Researcher: What is the target?

Modeller: An IrrE N-terminal-like domain-containing protein from Bacteroidota, possibly just one domain of it.

Researcher: And the site?

Modeller: It combines loops bearing hydrophobic side chains, a short strand, and helices rich in charged residues. Every structure and effect on binding here is computed, not measured.

Researcher: The target sequence is: MTKTIKNGQELAQAVVEQYGTTDPFLLAELAGIKVDYARWHPLSWGEYDSRSRSICLNLNAPIPLTEVLGHELGHYFAGEMMGRKCKRDEELIAGDFVQQLQFYCLSSNG

The starting nanobody is: QVQLVESGGGSVQAGGSLRLSCAASGSLDDFRSLGWFRQAPGKEREGVAALHLSYTVPYYADSVKGRFTVSLDNAKNTVYLQMNSLKPEDTALYYCAAKERRGGRDPGSSGIDYWGQGTQVTVSA

Modelled complex:
């Protein structure tokens, strides 16, 4: 029986269940997504390119790159597992996704 | 059609303060990120400060950290740049800039979607 994924928290649960990890870099590797690095202007900290199946991370980002990568993976997995979303909904889903991955990491340590 | 309109520029003495405003013609919720750039005569345009809707930590250029603060007011569709302890080297044309939310369209795009016309800041020694 296939559960319908309704939000970013459920998306994170499904992804962790499928791939067995909360580590964004390992998730990218297992999903076959290439991770690249660049230095960009400050309005863009990471970008997913579906044509090349790659995520480029901005080395100038003021937060950990694992968090940026988790956010971009949220966009990728939302598209793969939840279908098309409007721009507004997908940003919310991606944010909740990375927040849930971080929660799992804290629970695992505690 | 989105327009960004800057205001609040002017002339001040070194050590002074100014607050720049950037009013958007649409909802700020339509953007992934918003921020401020500046360009001094004969120099490249550089990023000064930025906010992303999905993150809580803003970006600041090293040259303005601790002196400048970026913030937003969703009710007014406005982003602000509070500039304290101003120095002559802060003299520049300041631009508001925004990037649209990405929803699986145009992958790999890192360009800036909208620019304001700029507001001049002049800091006297």
């Amino acid at each position: 029986m296939t559960k319908t994924i309704k939000n970013g928290q459920e998306l994170a649960q499904a992804v962790v269940e499928q791939y067995g990890t909360t580590d964004p870099f390992l998730l990218a590797e297992l999903a076959g997504i290439k991770v690249d690095y660049a230095r960009w202007h400050p309005l863009s900290w990471g970008e997913y390119d579906s044509r090349s199946r790659s995520i480029c991370l901005n080395l100038n980002a003021p937060i950990p790159l694992t968090e940026v990568l988790g956010h971009e993976l949220g966009h990728y997995f939302a598209g793969e597992m939840m279908g098309r979303k409007c721009k507004r909904d997908e940003e919310l889903i991606a944010g909740d996704f990375v927040q849930q991955l971080q929660f799992y990491c804290l629970s695992s340590n505690g | 059609q989105v327009q960004l309109v800057e205001s609040g520029g002017g002339s001040v003495q070194a050590g002074g303060s100014l607050r720049l405003s950037c009013a958007a013609s649409g909802s700020l919720d339509d953007f992934r990120s918003l921020g401020w750039f500046r360009q001094a005569p004969g120099k490249e345009r550089e990023g000064v400060a930025a906010l992303h809707l999905s993150y809580t930590v803003p970006y600041y250029a090293d040259s303005v950290k601790g002196r400048f603060t970026v913030s937003l007011d969703n009710a007014k569709n406005t982003v602000y740049l509070q500039m304290n302890s101003l120095k002559p080297e802060d003299t520049a044309l300041y631009y508001c800039a925004a990037k649209e939310r990405r929803g699986g369209r145009d992958p790999g795009s890192s360009g800036i979607d909208y620019w304001g016309q700029g507001t001049q800041v002049t800091v006297s020694a």

Numbering is sequential along each chain, not by antibody convention. How does the nanobody's Pro58 to Leu, in CDR2, fare?

Modeller: It scores below the start, which remains the working design. Pro58 only grazes target Pro62, and the candidate has no reliable pose. Contacts explain little here; proline may help shape the loop.

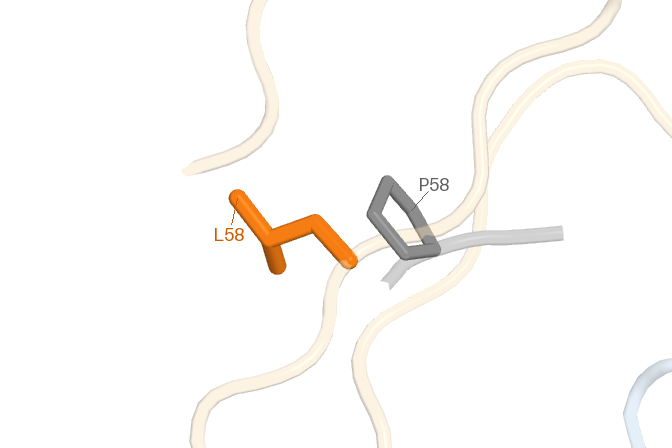
Pro58 to Leu, with no target residue near enough to draw; close-ups show old side chains gray, new ones orange and target residues blue. Here and below, any dashes link polar atoms that lie close in one sampled model; the text follows the consensus of the predictions, so the two can differ.

Researcher: What about Tyr55 to Thr, also in CDR2?

Modeller: That is predicted to destabilize the complex. Tyr55 lies against the target's Trp45, Ile63, Glu67 and His71. Threonine is probably too short to span them, though the model cannot place this candidate confidently.

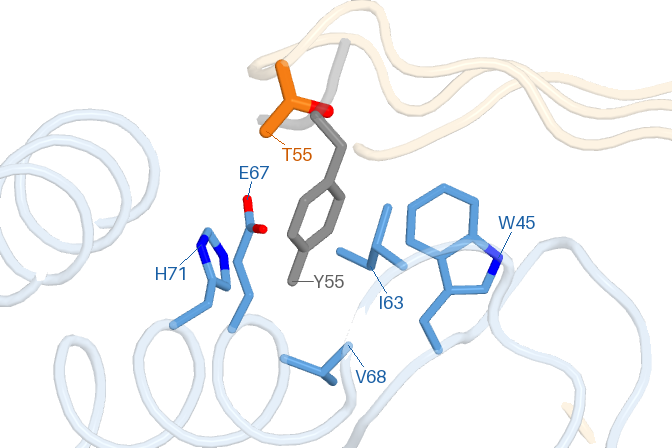
Tyr55 to Thr, overlaid on the earlier pose, with target Trp45, Ile63, Glu67, Val68 and His71.

Researcher: Val57 to Tyr with Tyr59 to Gly?

Modeller: The pair scores below the working design, with no dependable pose. Val57 rests on target Ile63, and Tyr59 on target Pro42. Crowding at the first or lost packing at the second could be responsible.

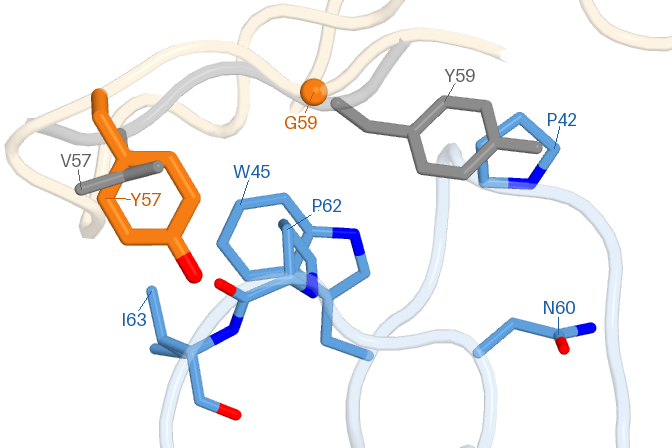
Val57 to Tyr and Tyr59 to Gly, overlaid on the earlier pose, with target Pro42, Trp45, Asn60, Pro62 and Ile63.

Researcher: Arg32 to Ile in CDR1, plus Pro107 to Leu in CDR3?

Modeller: By the model, binding is less likely. Arg32 forms salt bridges with the target's Glu47, Glu72 and Glu91 and hydrogen-bonds to its Gly46 backbone, which isoleucine's side chain cannot do. Pro107 touches target Asp49 and Ser50. The new pose is uncertain, and neither edit is isolated.

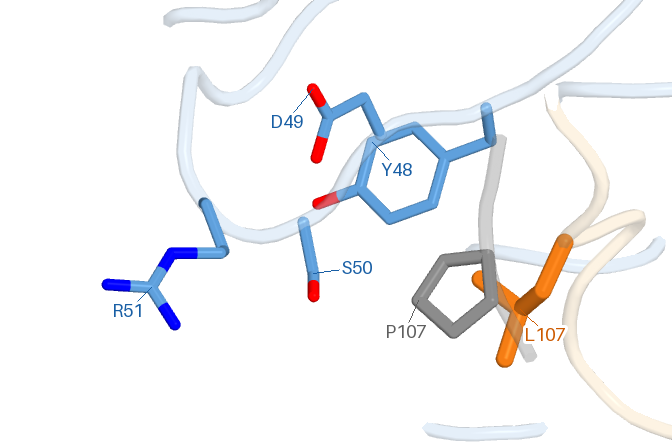
Pro107 to Leu beside target Tyr48, Asp49, Ser50 and Arg51.

Researcher: And Val57 to Met alone?

Modeller: It scores below the working design and yields no trustworthy pose. The contact with target Ile63 may suit compact valine better than a long, flexible chain.

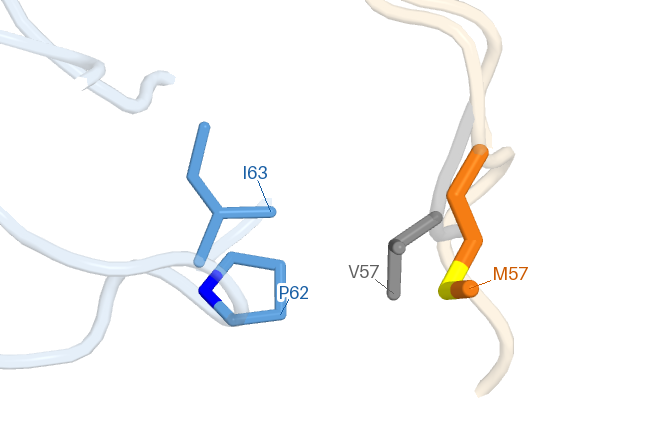
Val57 to Met near target Pro62 and Ile63.

Researcher: Tyr55 to His, with Ser109 to Asn in CDR3?

Modeller: Together they are predicted to destabilize the complex, and the placement is unresolved. Ser109 merely brushes target Glu47, so I suspect the smaller, more polar ring at 55, but cannot separate the edits.

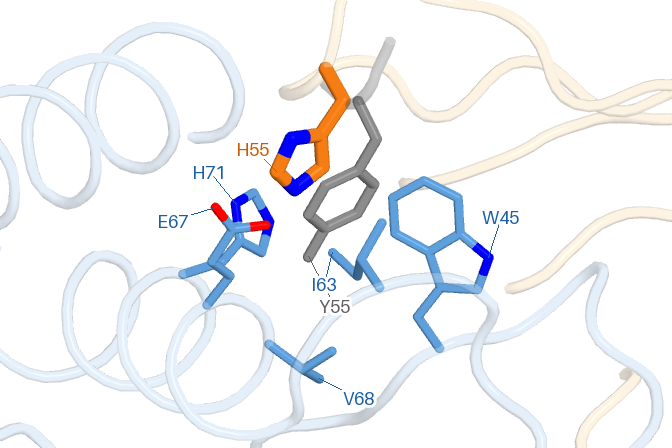
Tyr55 to His among target Trp45, Ile63, Glu67, Val68 and His71.

Researcher: Leu34 to Lys in CDR1, with Val57 to Ile?

Modeller: This candidate is less likely to bind, by the model, and has no convincing pose. Leu34 hardly reaches target Leu43, so lysine might instead disturb the nanobody's own packing. Isoleucine also adds bulk beside target Ile63.

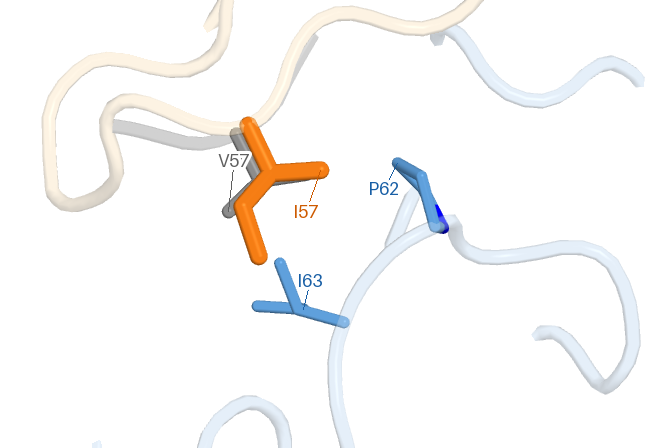
Val57 to Ile near target Pro62 and Ile63.

Researcher: Gly103 to Ser and Ser110 to Pro, both in CDR3?

Modeller: They score above the start, giving a new working design. Pro110 keeps the backbone hydrogen bond to target His41 but loses serine's packing on Trp40. Ser103 just grazes target Lys87, whose salt bridge with binder Glu100 disappears. The contacts don't explain the gain; a stiffer loop might.

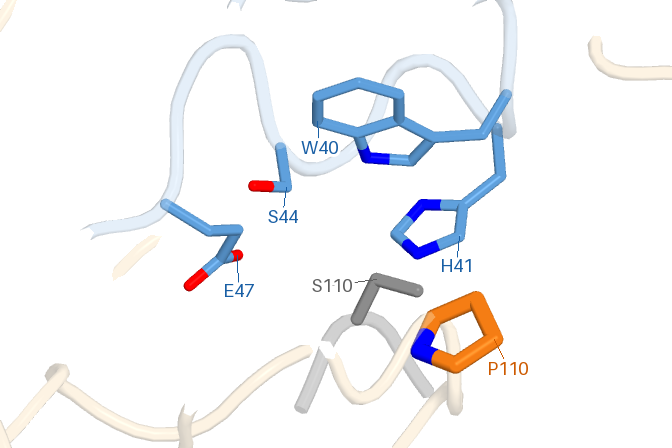
Ser110 to Pro with target Trp40, His41, Ser44 and Glu47.

Researcher: Ala50 to Leu, in CDR2?

Modeller: It scores far below the working design. Ala50 sits against target Pro42, probably with too little room for leucine, and no reliable pose emerges.

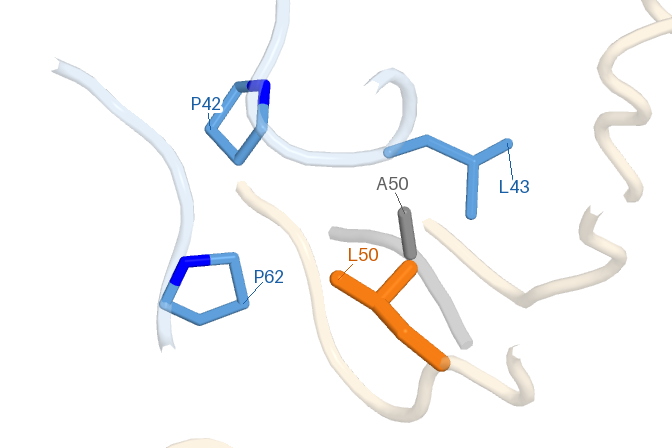
Ala50 to Leu facing target Pro42, Leu43 and Pro62.

Researcher: Arg101 to Leu, in CDR3?

Modeller: That is predicted to stabilize the complex greatly, and it carries forward. In the working design, Arg101 only skims the target's Lys87 and Glu91, whereas leucine packs against both and Arg88. Those charged side chains have hydrocarbon stems, which leucine can plausibly cover without bringing another positive charge near Lys87 and Arg88.

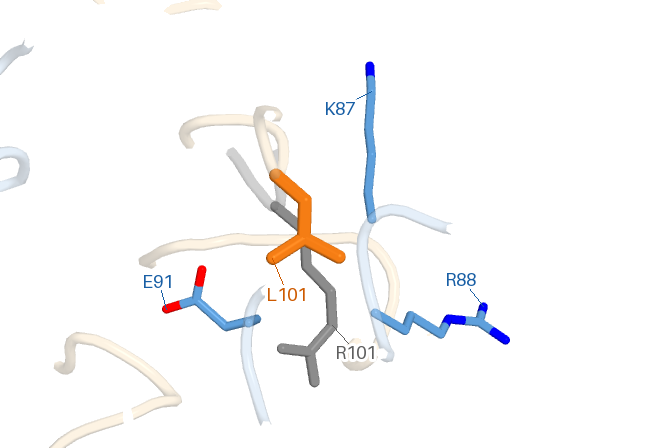
Arg101 to Leu against target Lys87, Arg88 and Glu91.

Researcher: Further along CDR3, Gly104 to Tyr with Arg105 to Tyr?

Modeller: The model rates this candidate more likely to bind, so it becomes the working design. Tyr104 retains glycine's backbone hydrogen bond to target Glu90, adds packing on Tyr48, His75, Tyr76, Gly79 and Glu80, and hydrogen-bonds to Glu80. Arg105 sits close to the like charge of target Arg84; Tyr105 instead packs on Arg84 and Gly83 while keeping the contacts with Gly79. Broader packing and relieved repulsion could both contribute.

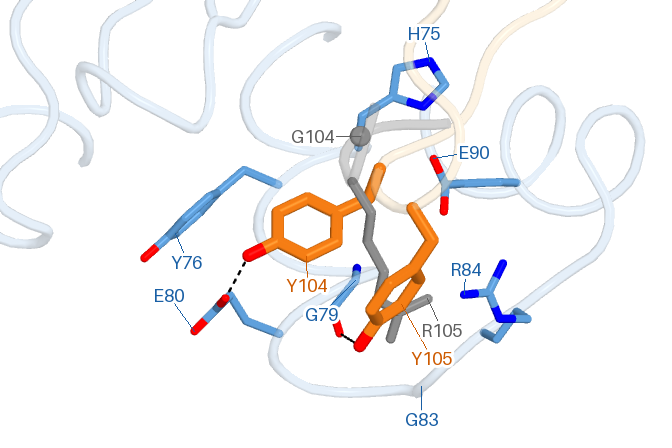
Gly104 to Tyr and Arg105 to Tyr with target His75, Tyr76, Gly79, Glu80, Gly83, Arg84 and Glu90.

Researcher: What does Arg102 to Gly do?

Modeller: It strongly destabilizes the predicted complex. Arg102 forms a salt bridge with target Glu72 and leans on His75; glycine only brushes Lys87. Binder Arg32 and His52 also lose contacts with the target's Pro42 to Ser44 stretch. This arginine, with its acidic partner, appears to be an anchor.

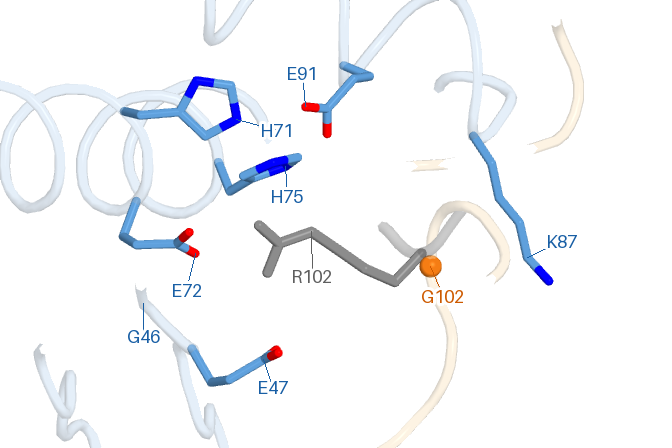
Arg102 to Gly with target Gly46, Glu47, His71, Glu72, His75, Lys87 and Glu91.

Researcher: Tyr55 to Leu together with Val57 to Leu?

Modeller: Binding becomes far less likely, by the model. Leu55 still meets the target's Trp45, Ile63 and His71 but misses Glu67. Leu57 keeps target Ile63 but loses Pro62, which Val57 now touches. Hydrophobicity alone seems insufficient without the matching shape.

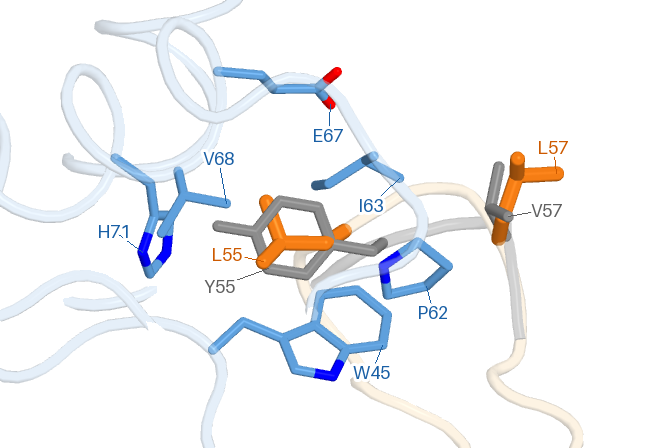
Tyr55 to Leu and Val57 to Leu with target Trp45, Pro62, Ile63, Glu67, Val68 and His71.

Researcher: Ser33 to Ala in CDR1, with Ala50 to Val?

Modeller: They score about level with the working design, which stays. Ala33 still packs on target Leu43 but gives up serine's hydrogen bond to its backbone, and binder Arg32 loses its bond to target Gly46. Val50 touches target Leu43 as well as Pro42. These changes may offset each other, and valine seems to fit where leucine does not.

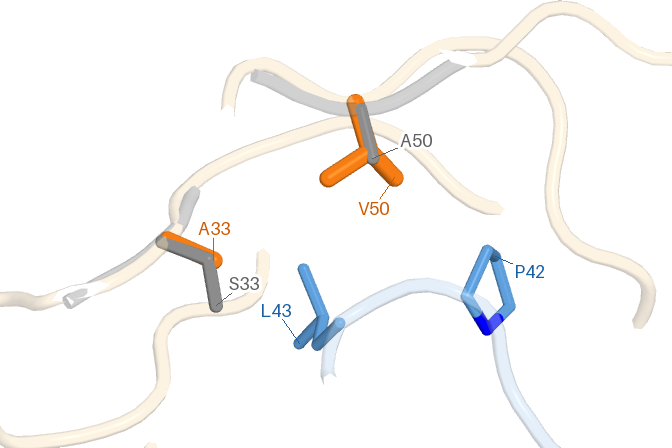
Ser33 to Ala and Ala50 to Val beside target Pro42 and Leu43.

Researcher: Returning Ser103 to Gly and Tyr104 to Gly?

Modeller: The candidate scores well below the working design. Gly104 keeps only the backbone bond to target Glu90, and Gly103 loosens the packing on target Lys87 and Glu90. Contacts shift elsewhere too. Losing the tyrosine's broad footprint probably matters, though adjacent glycines may also slacken the loop.

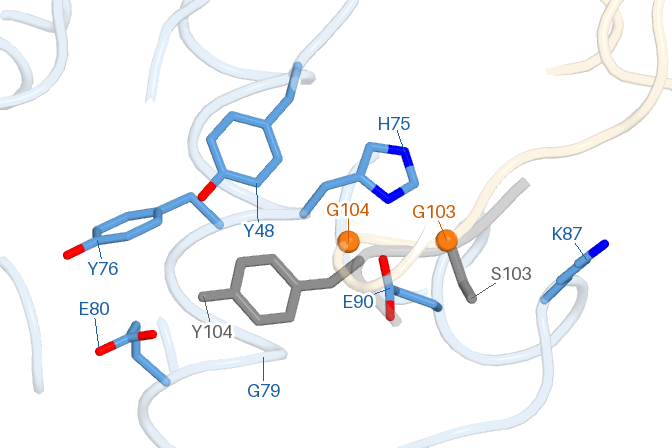
Ser103 to Gly and Tyr104 to Gly with target Tyr48, His75, Tyr76, Gly79, Glu80, Lys87 and Glu90.

Researcher: Tyr55 to Met, plus Ile112 to Asn in CDR3?

Modeller: The prediction is a large destabilization. Methionine, like leucine, misses target Glu67. Ile112 packs on target His41 and Leu43, while polar asparagine makes no lasting contact, and binder Ala50 slips off target Pro42. Either edit could account for the drop.

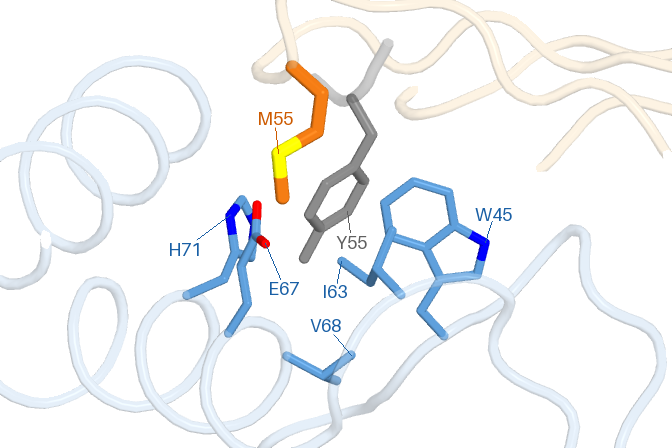
Tyr55 to Met among target Trp45, Ile63, Glu67, Val68 and His71.

Researcher: Which design comes out best?

Modeller: The one carrying Arg101 to Leu, Gly103 to Ser, Gly104 to Tyr, Arg105 to Tyr and Ser110 to Pro. It scores far above the start, with a confidently predicted interface: QVQLVESGGGSVQAGGSLRLSCAASGSLDDFRSLGWFRQAPGKEREGVAALHLSYTVPYYADSVKGRFTVSLDNAKNTVYLQMNSLKPEDTALYYCAAKELRSYYDPGSPGIDYWGQGTQVTVSA

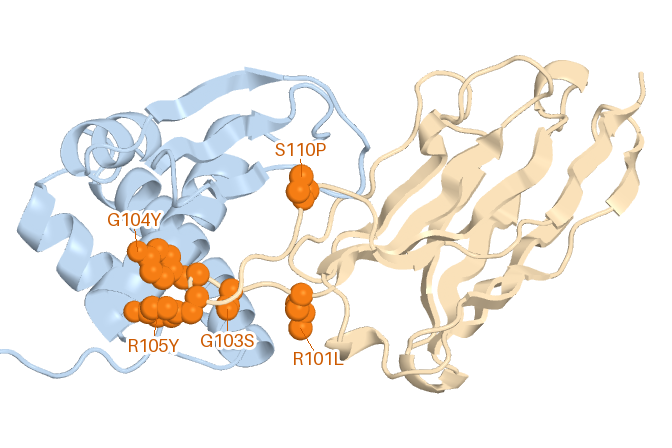
The final complex, target pale blue and binder pale orange, with side chains that differ from the start as orange spheres.

Researcher: So what does this target want from a binder?

Modeller: Along the target's helices, the predictions favor leucine at binder position 101 against Lys87, Arg88 and Glu91, arginine at 102 for Glu72, and tyrosines at 104 and 105 across the surface around Gly79. Binder Arg32 supplies a positive partner for target Glu47.

Around the target's His41 to Trp45 loop and Ile63, they favor close hydrophobic packing from binder Phe37, His52, Tyr55, Val57, Tyr59 and Ile112, with alanine or perhaps valine at 50. They argue against leucine at 50, enlarging Val57, replacing Tyr55 or Pro58, and stripping CDR3's contacting side chains to glycine, although several of these preferences rest on paired edits or uncertain poses.